# A nanobody on the acidic helix of an archaeal CheY protein

The surface covered by this nanobody (VHH) consisted of an acidic helix, with hydrophobic side chains between its glutamates, and the loops beside it. It belonged to the putative chemotaxis protein CheY of Candidatus Nitrosarchaeum limnium. All structures and binding outcomes described here were computed, not measured.

Target sequence: MGITAIIIEDDYELCEVEKELLELNEIVVLAIGNNGQEAVELYQKFKPDIVLMDVRMPNYDGIYGIENIRKFDPKSKIIMITAESNDDTIQKINELKASALILKPFDAAKLFKTIDGLFSKTEI

Starting nanobody: QVQLVQSGGGLVQAGGSLRLSCAASVRDLILYVLGWYRQAPGKQRELVADIKVRGRTNYADSGKGRFTISRDNAKNTVYLQMNRLKPEDTAVYYCHARYVMLKTETAWGQGTQVTVSS

Modelled complex:
């Protein structure tokens, strides 16, 4: 059984890209949500190995999502995705201790490398 | 910046077939929605077919059942197989790519003439 994921993204076409990229890396996508509140609900329901979550979404954004998931699972592996490269946004994501941050646009190599980094063994 | 280079096309008798190819200068073609358009003399450019990231296709009525769009992400190429060609299919054909992550970023191929003689 491979790594499991949920995708939290309000853009349908980007969801399709993200799902295809994950599946090419043999990652099982358990569910897709469209905002930060759905991120919390789907995380609790499916307990995925990773969350791929956009920062900017209508209603409940990705910041809401990570804050509320971390309240009950501090070790959650959450990859935040953003088009914003300004210092304030990046600093806020770092303060929330996201497992990784990916800037849009990104390619398959960037996504795969990021995911591999989260699941590197720490045994020595 | 995406560059699209087309090949295929030419003159064919009615009832014949042609395959158009379009090679893209990108790392990850998977990140693009791809399509074929055509423009006959004196007419507006019109959609022939498009293909989404996960392979869902859409066809204009004029080519439905005769044309097949496909993509090969490993070769960075999109194809249009055109069967049972009619004189009405005579046009310049253009491939088109739209970047999913920045939707205002699009590119057009240089165009290739398809001429169907009766």
């Amino acid at each position: 059984m491979g790594i499991t994921a949920i995708i939290i993204e309000d853009d349908y076409e980007l969801c399709e890209v993200e799902k295809e990229l994950l599946e090419l890396n043999e990652i099982v996508v358990l569910a897709i949500g469209n905002n930060g509140q759905e991120a919390v609900e789907l995380y609790q329901k499916f307990k995925p190995d990773i969350v791929l979550m956009d920062v900017r979404m209508p209603n409940y954004d990705g910041i809401y999502g990570i804050e509320n998931i971390r309240k009950f699972d501090p070790k959650s592996k959450i990859i935040m995705i953003t088009a914003e490269s300004n210092d304030d946004t990046i600093q806020k994501i770092n303060e929330l201790k996201a497992s990784a941050l990916i800037l849009k646009p990104f390619d398959a190599a960037k996504l795969f490398k990021t995911i591999d980094g989260l699941f590197s063994k720490t045994e020595i | 910046q995406v560059q699209l280079v087309q090949s295929g096309g030419g003159l064919v008798q009615a009832g014949g077939s042609l395959r158009l190819s379009c090679a893209a200068s990108v790392r990850d073609l998977i990140l693009y929605v791809l399509g074929w358009y055509r423009q006959a003399p004196g007419k507006q450019r019109e959609l022939v077919a498009d293909i989404k990231v996960r392979g869902r296709t859409n066809y204009a009525d004029s080519g439905k059942g005769r044309f097949t769009i496909s993509r090969d992400n490993a070769k960075n190429t999109v194809y249009l197989q055109m069967n049972r060609l009619k004189p009405e299919d005579t046009a310049v054909y253009y491939c088109h790519a739209r970047y999913v992550m920045l939707k205002t970023e699009t590119a057009w191929g240089q165009g290739t003439q398809v001429t169907v003689s009766s």

Numbering is sequential along each chain, not by an antibody scheme. Every mutation was made in the nanobody, and each mutant was compared with its parent, the best design up to that point.

## 1. T104→S

Binder T104, in CDR3, had no steady contact with the target. T104→S, when placed in the parent, left predicted binding about where it was. Serine made no steady contact either, so the lost methyl group probably mattered little. Threonine was kept.

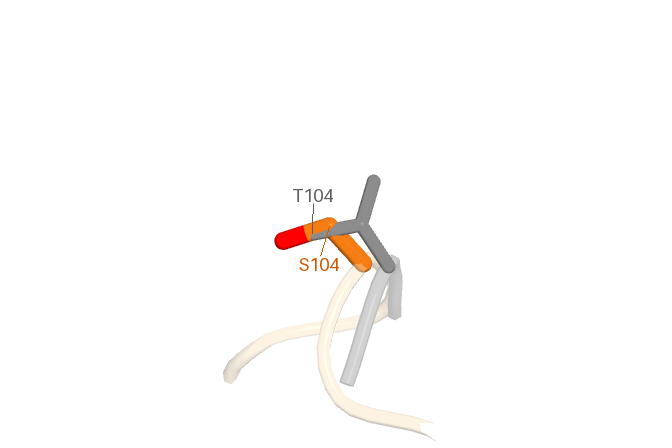
T104→S, with no target residue close enough to draw; close-ups show old side chains in gray, new ones in orange and target residues in blue. These views use one predicted model apiece and draw its polar contacts as dashes; some don't hold up in repeat predictions, and the text doesn't count them.

## 2. V100→G

V100, in CDR3, rested against target E13, L14 and V17. For V100→G, the model expected binding to fall sharply, and no reliable pose emerged. Glycine probably left this partly hydrophobic patch uncovered and loosened the loop. Valine stayed.

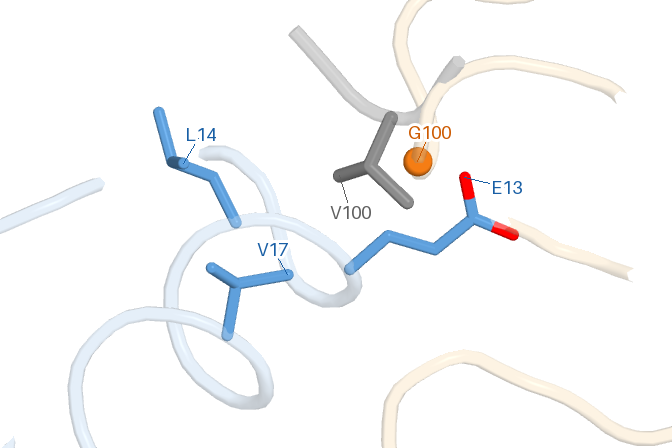
V100→G, laid onto the parent's pose, with target E13, L14 and V17.

## 3. R27→H, Y99→I and K103→F

R27 in CDR1 formed a salt bridge with target D107. In CDR3, Y99 lay against target P105, and K103 bridged to D11 and E13. Should the binder carry all three mutations, the prediction ran, its affinity would drop steeply. The mutant could not be placed with confidence and was discarded. Losing two cations from an acidic interface was a plausible cause, though no mutation was isolated.

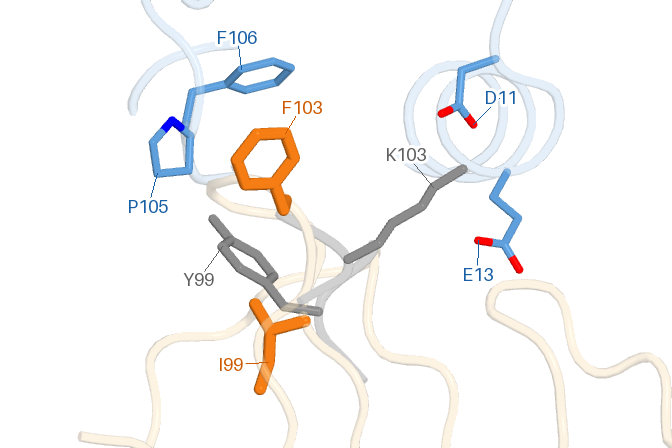
K103→F and Y99→I, laid onto the parent's pose, with target D11, E13, P105 and F106.

## 4. R98→K

R98, in CDR3, was salt-bridged to target E13. Compared with the parent, R98→K was predicted to reduce affinity, and the pose became uncertain. Lysine preserved the charge, so arginine's reach or its broader hydrogen-bonding group may have mattered. Arginine remained.

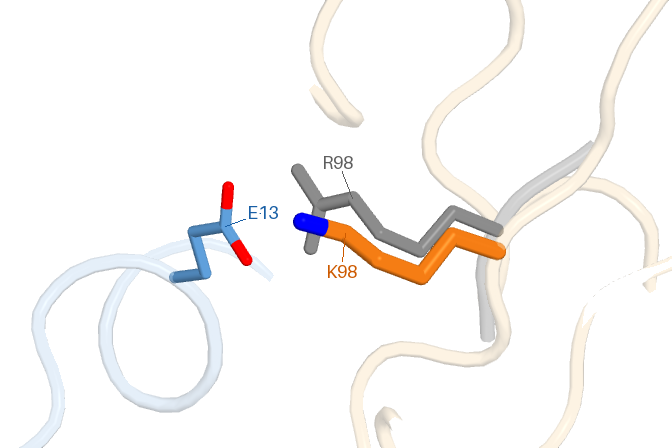
R98→K beside target E13.

## 5. M101→Q

M101, in CDR3, nestled against target L14, P105 and F106. The M101→Q variant gained predicted affinity and became the parent. Glutamine kept those contacts and added a hydrogen bond to the backbone of F106. Being similar in length to methionine, it probably filled the same space while offering a polar tip.

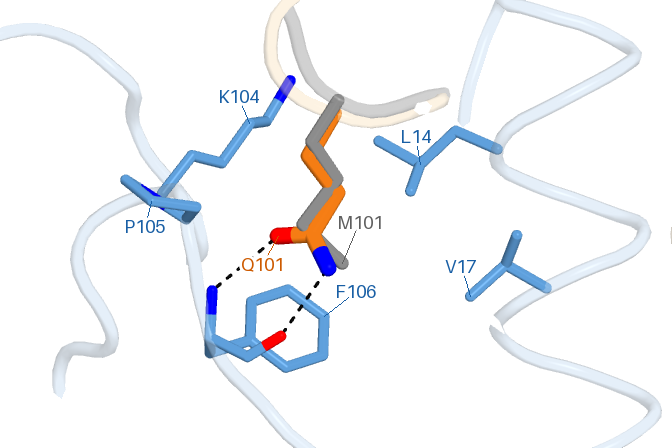
M101→Q among target L14, V17, K104, P105 and F106.

## 6. L31→F, R54→G and V100→A

L31 in CDR1 touched target D107, and V100 covered E13, L14 and V17. R54 in CDR2 lay along target E16, K19 and E20, with salt bridges to E20 and E23. With these three mutations, the binder was expected to bind less tightly, and the parent stood.

F31 reached target V17, L21 and F106 as well as D107, but G54 and A100 only grazed the surface, and binder V53 lost E20. The losses along the helix probably outweighed any added packing.

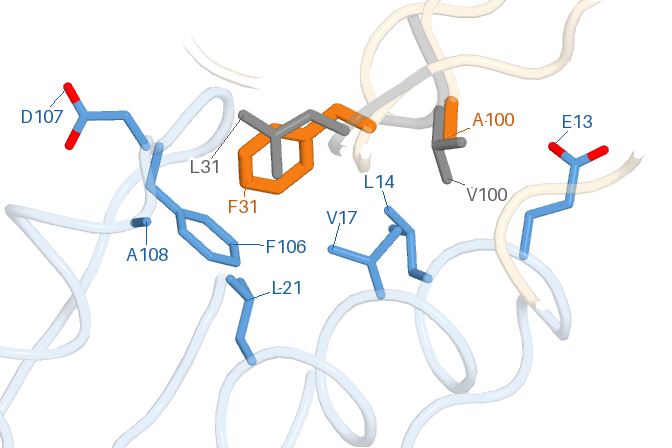
L31→F and V100→A with target E13, L14, V17, L21, F106 and D107.

## 7. V53→F

V53, in CDR2, sat against target E16, V17 and E20. Placed in the parent, V53→F shifted predicted binding very unfavorably, leaving no dependable pose. The ring was probably too bulky for a position so close to the helix, and it was not adopted.

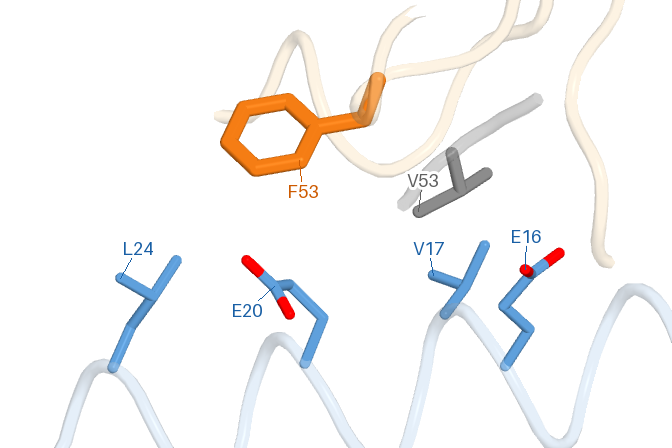
V53→F facing target E16, V17, E20 and L24.

## 8. K52→R

K52, in CDR2, only brushed target E13 and E16. For K52→R, the model expected binding roughly to hold. Arginine settled against E16, but binder R56 lost its salt bridge to that residue and R54 lost its packing against E20. Gain and loss may have cancelled. Lysine was retained.

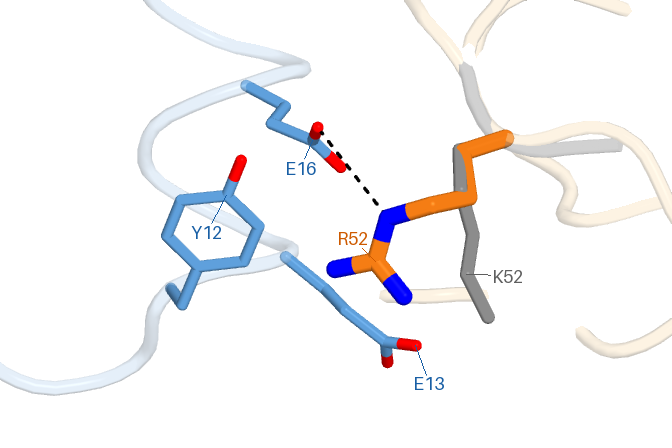
K52→R near target Y12, E13 and E16.

## 9. I30→Y

I30, in CDR1, leaned on target E20. Were the binder to carry I30→Y, its computed affinity would fall a long way. No convincing pose was found, perhaps because tyrosine's long, flat ring fitted poorly where a branched aliphatic group had been. Isoleucine stayed.

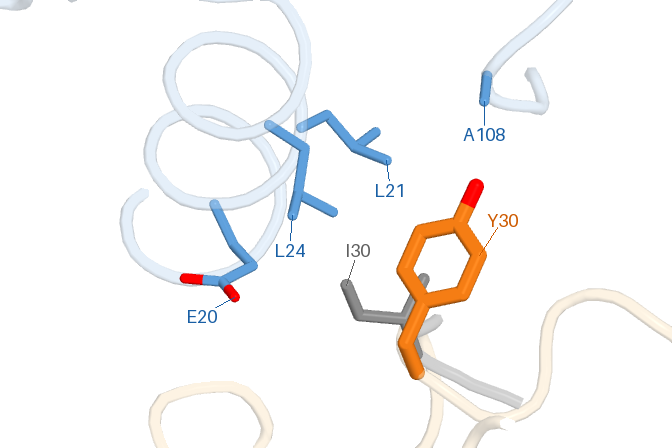
I30→Y, laid onto the parent's pose, with target E20, L21, L24 and A108.

## 10. R54→K

R54 paired with target E20 and E23 while lying close to the like-charged K19. Relative to the parent, R54→K was predicted to reduce affinity greatly, and the pose was unreliable. Charge alone seemed insufficient: arginine's guanidinium can span two carboxylates more readily than lysine's amine. The mutant was set aside.

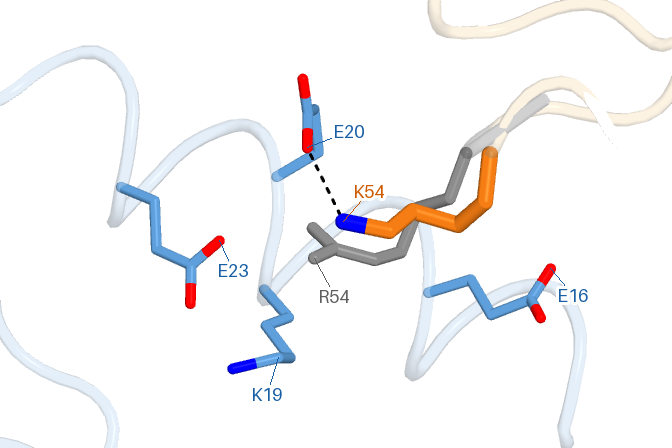
R54→K beside target E16, K19, E20 and E23.

## 11. L31→F

The parent's L31 touched only target D107. The L31→F variant, now made alone, gained modelled affinity and became the parent. The ring added contacts with target V17, L21 and F106. Binder D28 regained a hydrogen bond to the backbone of target A108, while V53 lost E20.

Phenylalanine probably covered hydrophobic surface between helix and loop that leucine could not reach. This also pointed to the other two mutations as the liability in mutant 6.

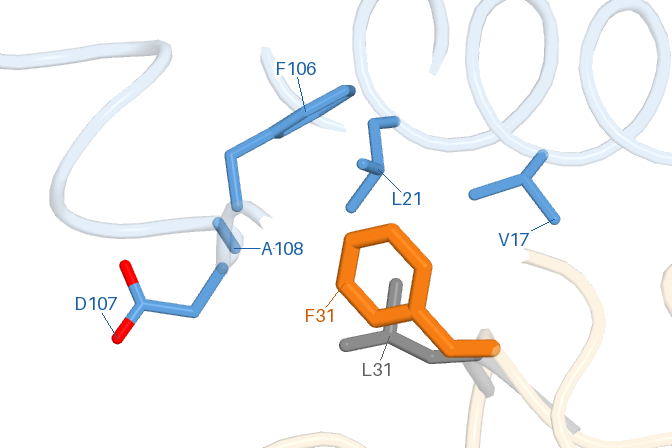
L31→F among target V17, L21, F106, D107 and A108.

## 12. R98→A, Q101→Y and L102→Y

In CDR3, R98 paired with target E13, Q101 fitted against L14, P105 and F106, and L102 skimmed P105. With these three mutations, the binder was expected to bind far less tightly, and none was kept.

Both tyrosines touched target P105, and Y101 also met L14, K104 and F106. However, the R98 salt bridge and the hydrogen bonds from binder 101 and D28 vanished, as did I30's contact with E20. Added bulk apparently could not replace those interactions, although the blame could not be apportioned.

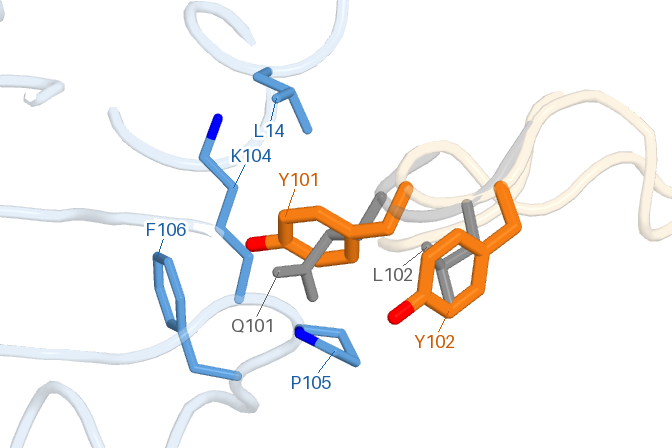
Q101→Y and L102→Y with target L14, K104, P105 and F106.

## 13. F31→Y, R54→I and L102→F

F31 contacted target V17, L21, F106 and D107, R54 bridged E20 and E23, and L102 lay at the edge of P105. Placed together in the parent, these mutations shifted predicted binding very unfavorably and were dropped. No trustworthy pose remained. Losing R54 might have sufficed, given mutant 10, but a hydroxyl in the hydrophobic patch could also have hurt.

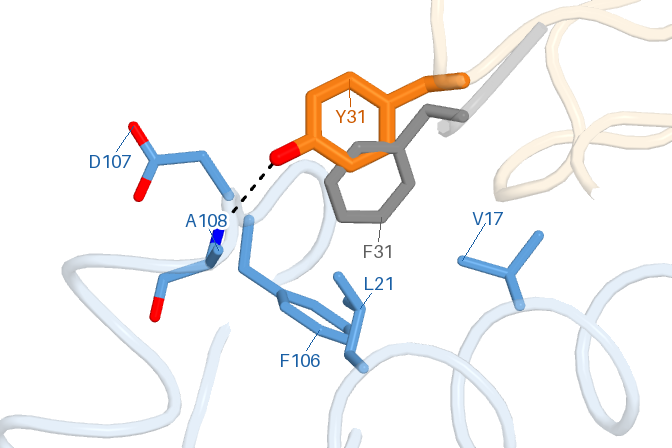
F31→Y with target V17, L21, F106, D107 and A108.

## 14. K52→R

In this parent, K52 had no steady target contact. For K52→R, the model expected binding to hold about level. Arginine merely grazed target E13, suggesting that the position was peripheral. Lysine again remained.

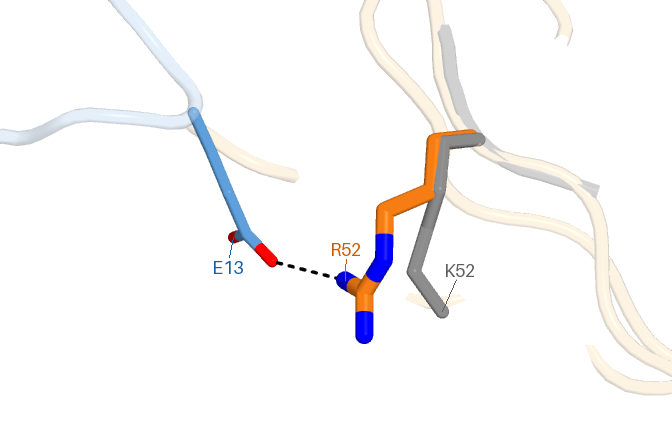
K52→R near target E13.

## 15. V53→I, R54→S and V100→T

V53 touched target E16 and V17, R54 paired with E20 and E23, and V100 covered E13, L14 and V17. Should the binder carry all three mutations, its affinity was forecast to plunge. The mutant lacked a credible pose and was discarded. Serine could not form the salt bridges, and threonine brought polarity to a hydrophobic contact; either might have contributed.

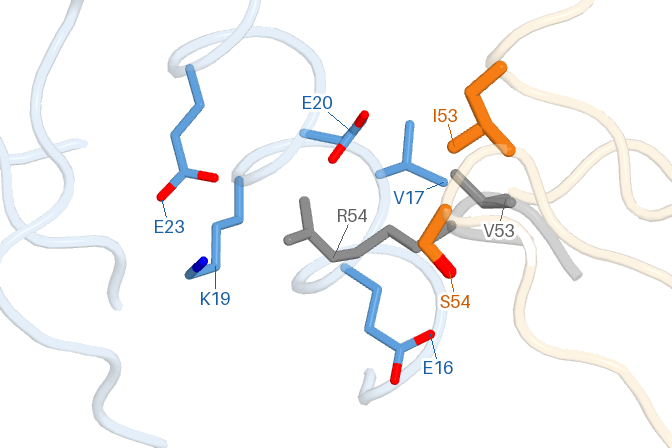
R54→S and V53→I with target E16, V17, K19, E20 and E23.

## 16. Q101→M, L102→D and E105→A

In CDR3, Q101 touched target L14, P105 and F106 and hydrogen-bonded to the F106 backbone. L102 brushed target P105, and binder E105 had no steady contact. Compared with the parent, this combination was predicted to enhance affinity, and it became the new parent.

The restored methionine gave up the hydrogen bond but kept the packing and also touched target K104. Neither D102 nor A105 made steady contact. Since glutamine had earlier outperformed methionine, the contacts did not readily explain the gain, and no single mutation could be credited.

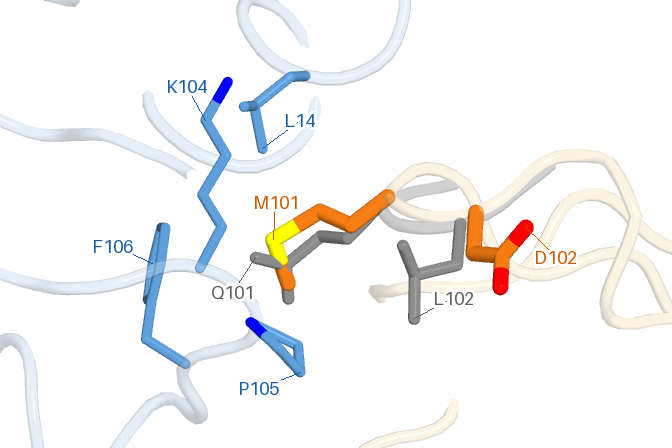
Q101→M and L102→D with target L14, K104, P105 and F106.

## 17. I30→V

I30 now rested on target E20 and L21. The I30→V variant lost much of its predicted affinity, had no secure pose and was rejected. Both a smaller and a larger residue had fared badly here, suggesting a close fit for isoleucine.

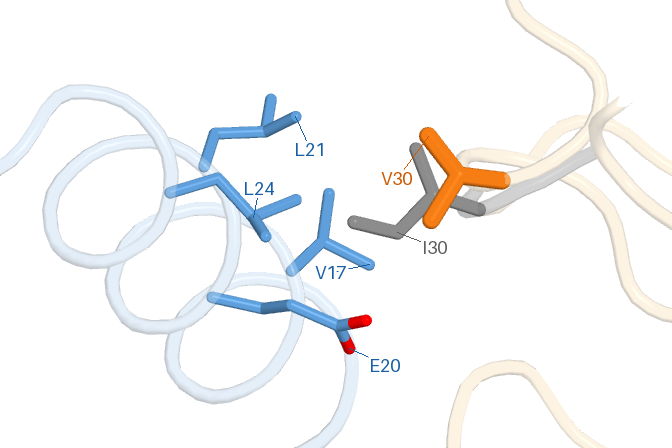
I30→V facing target V17, E20, L21 and L24.

## 18. F31→R

F31 lay against target V17, F106 and D107. With F31→R, the binder was expected to bind much less tightly, and its placement was uncertain. Although D107 offered an opposite charge, arginine probably suited the hydrophobic V17 and F106 poorly. Phenylalanine stayed.

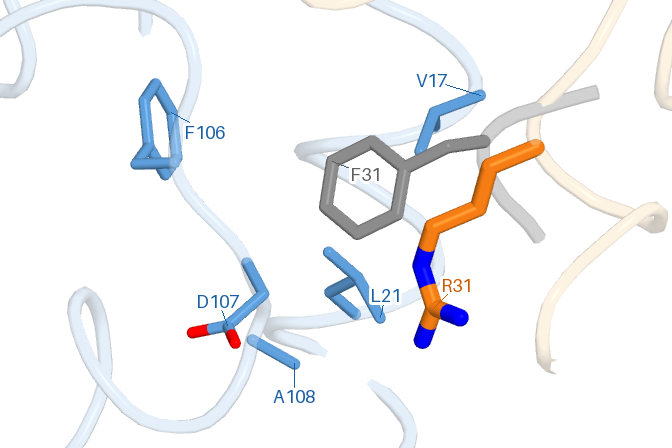
F31→R among target V17, L21, F106, D107 and A108.

## What the target asked of a binder

The best design was mutant 16, which differed from the start by L31→F, L102→D and E105→A. Its predicted binding was far better than the starting nanobody's, and its interface was modelled with confidence.

Final nanobody: QVQLVQSGGGLVQAGGSLRLSCAASVRDLIFYVLGWYRQAPGKQRELVADIKVRGRTNYADSGKGRFTISRDNAKNTVYLQMNRLKPEDTAVYYCHARYVMDKTATAWGQGTQVTVSS

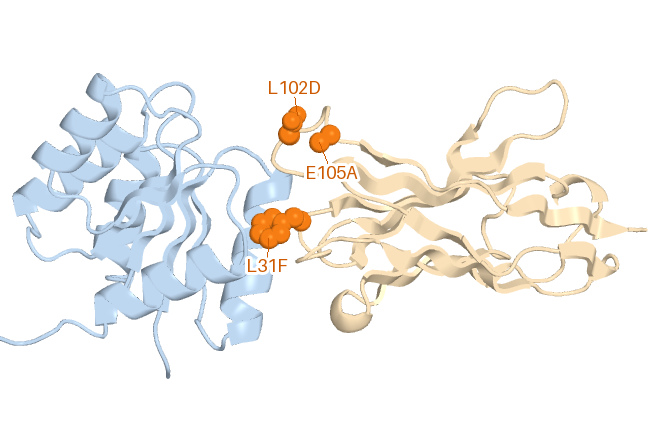
The final complex, with the target in pale blue, the binder in pale orange and side chains that differ from the start as orange spheres.

The predictions favored closely fitted hydrophobic side chains: binder F31 over target V17 and F106, I30 against E20 and L21, and V53 and V100 flanking V17. Position 101 accepted a flexible methionine or glutamine against target L14, P105 and F106.

Around these, they favored cations facing the target's acids, specifically arginine at binder 54 for E20 and E23 and at 98 for E13. Binder R27 and K103 paired with target D107 and with D11 and E13, and Y99 covered P105, though none was tested alone. Binder positions 52 and 104 tolerated conservative changes.

The predictions argued against lysine at binder 54 or 98, large rings at 30 or 53, smaller residues at 30 or 100, and arginine at 31.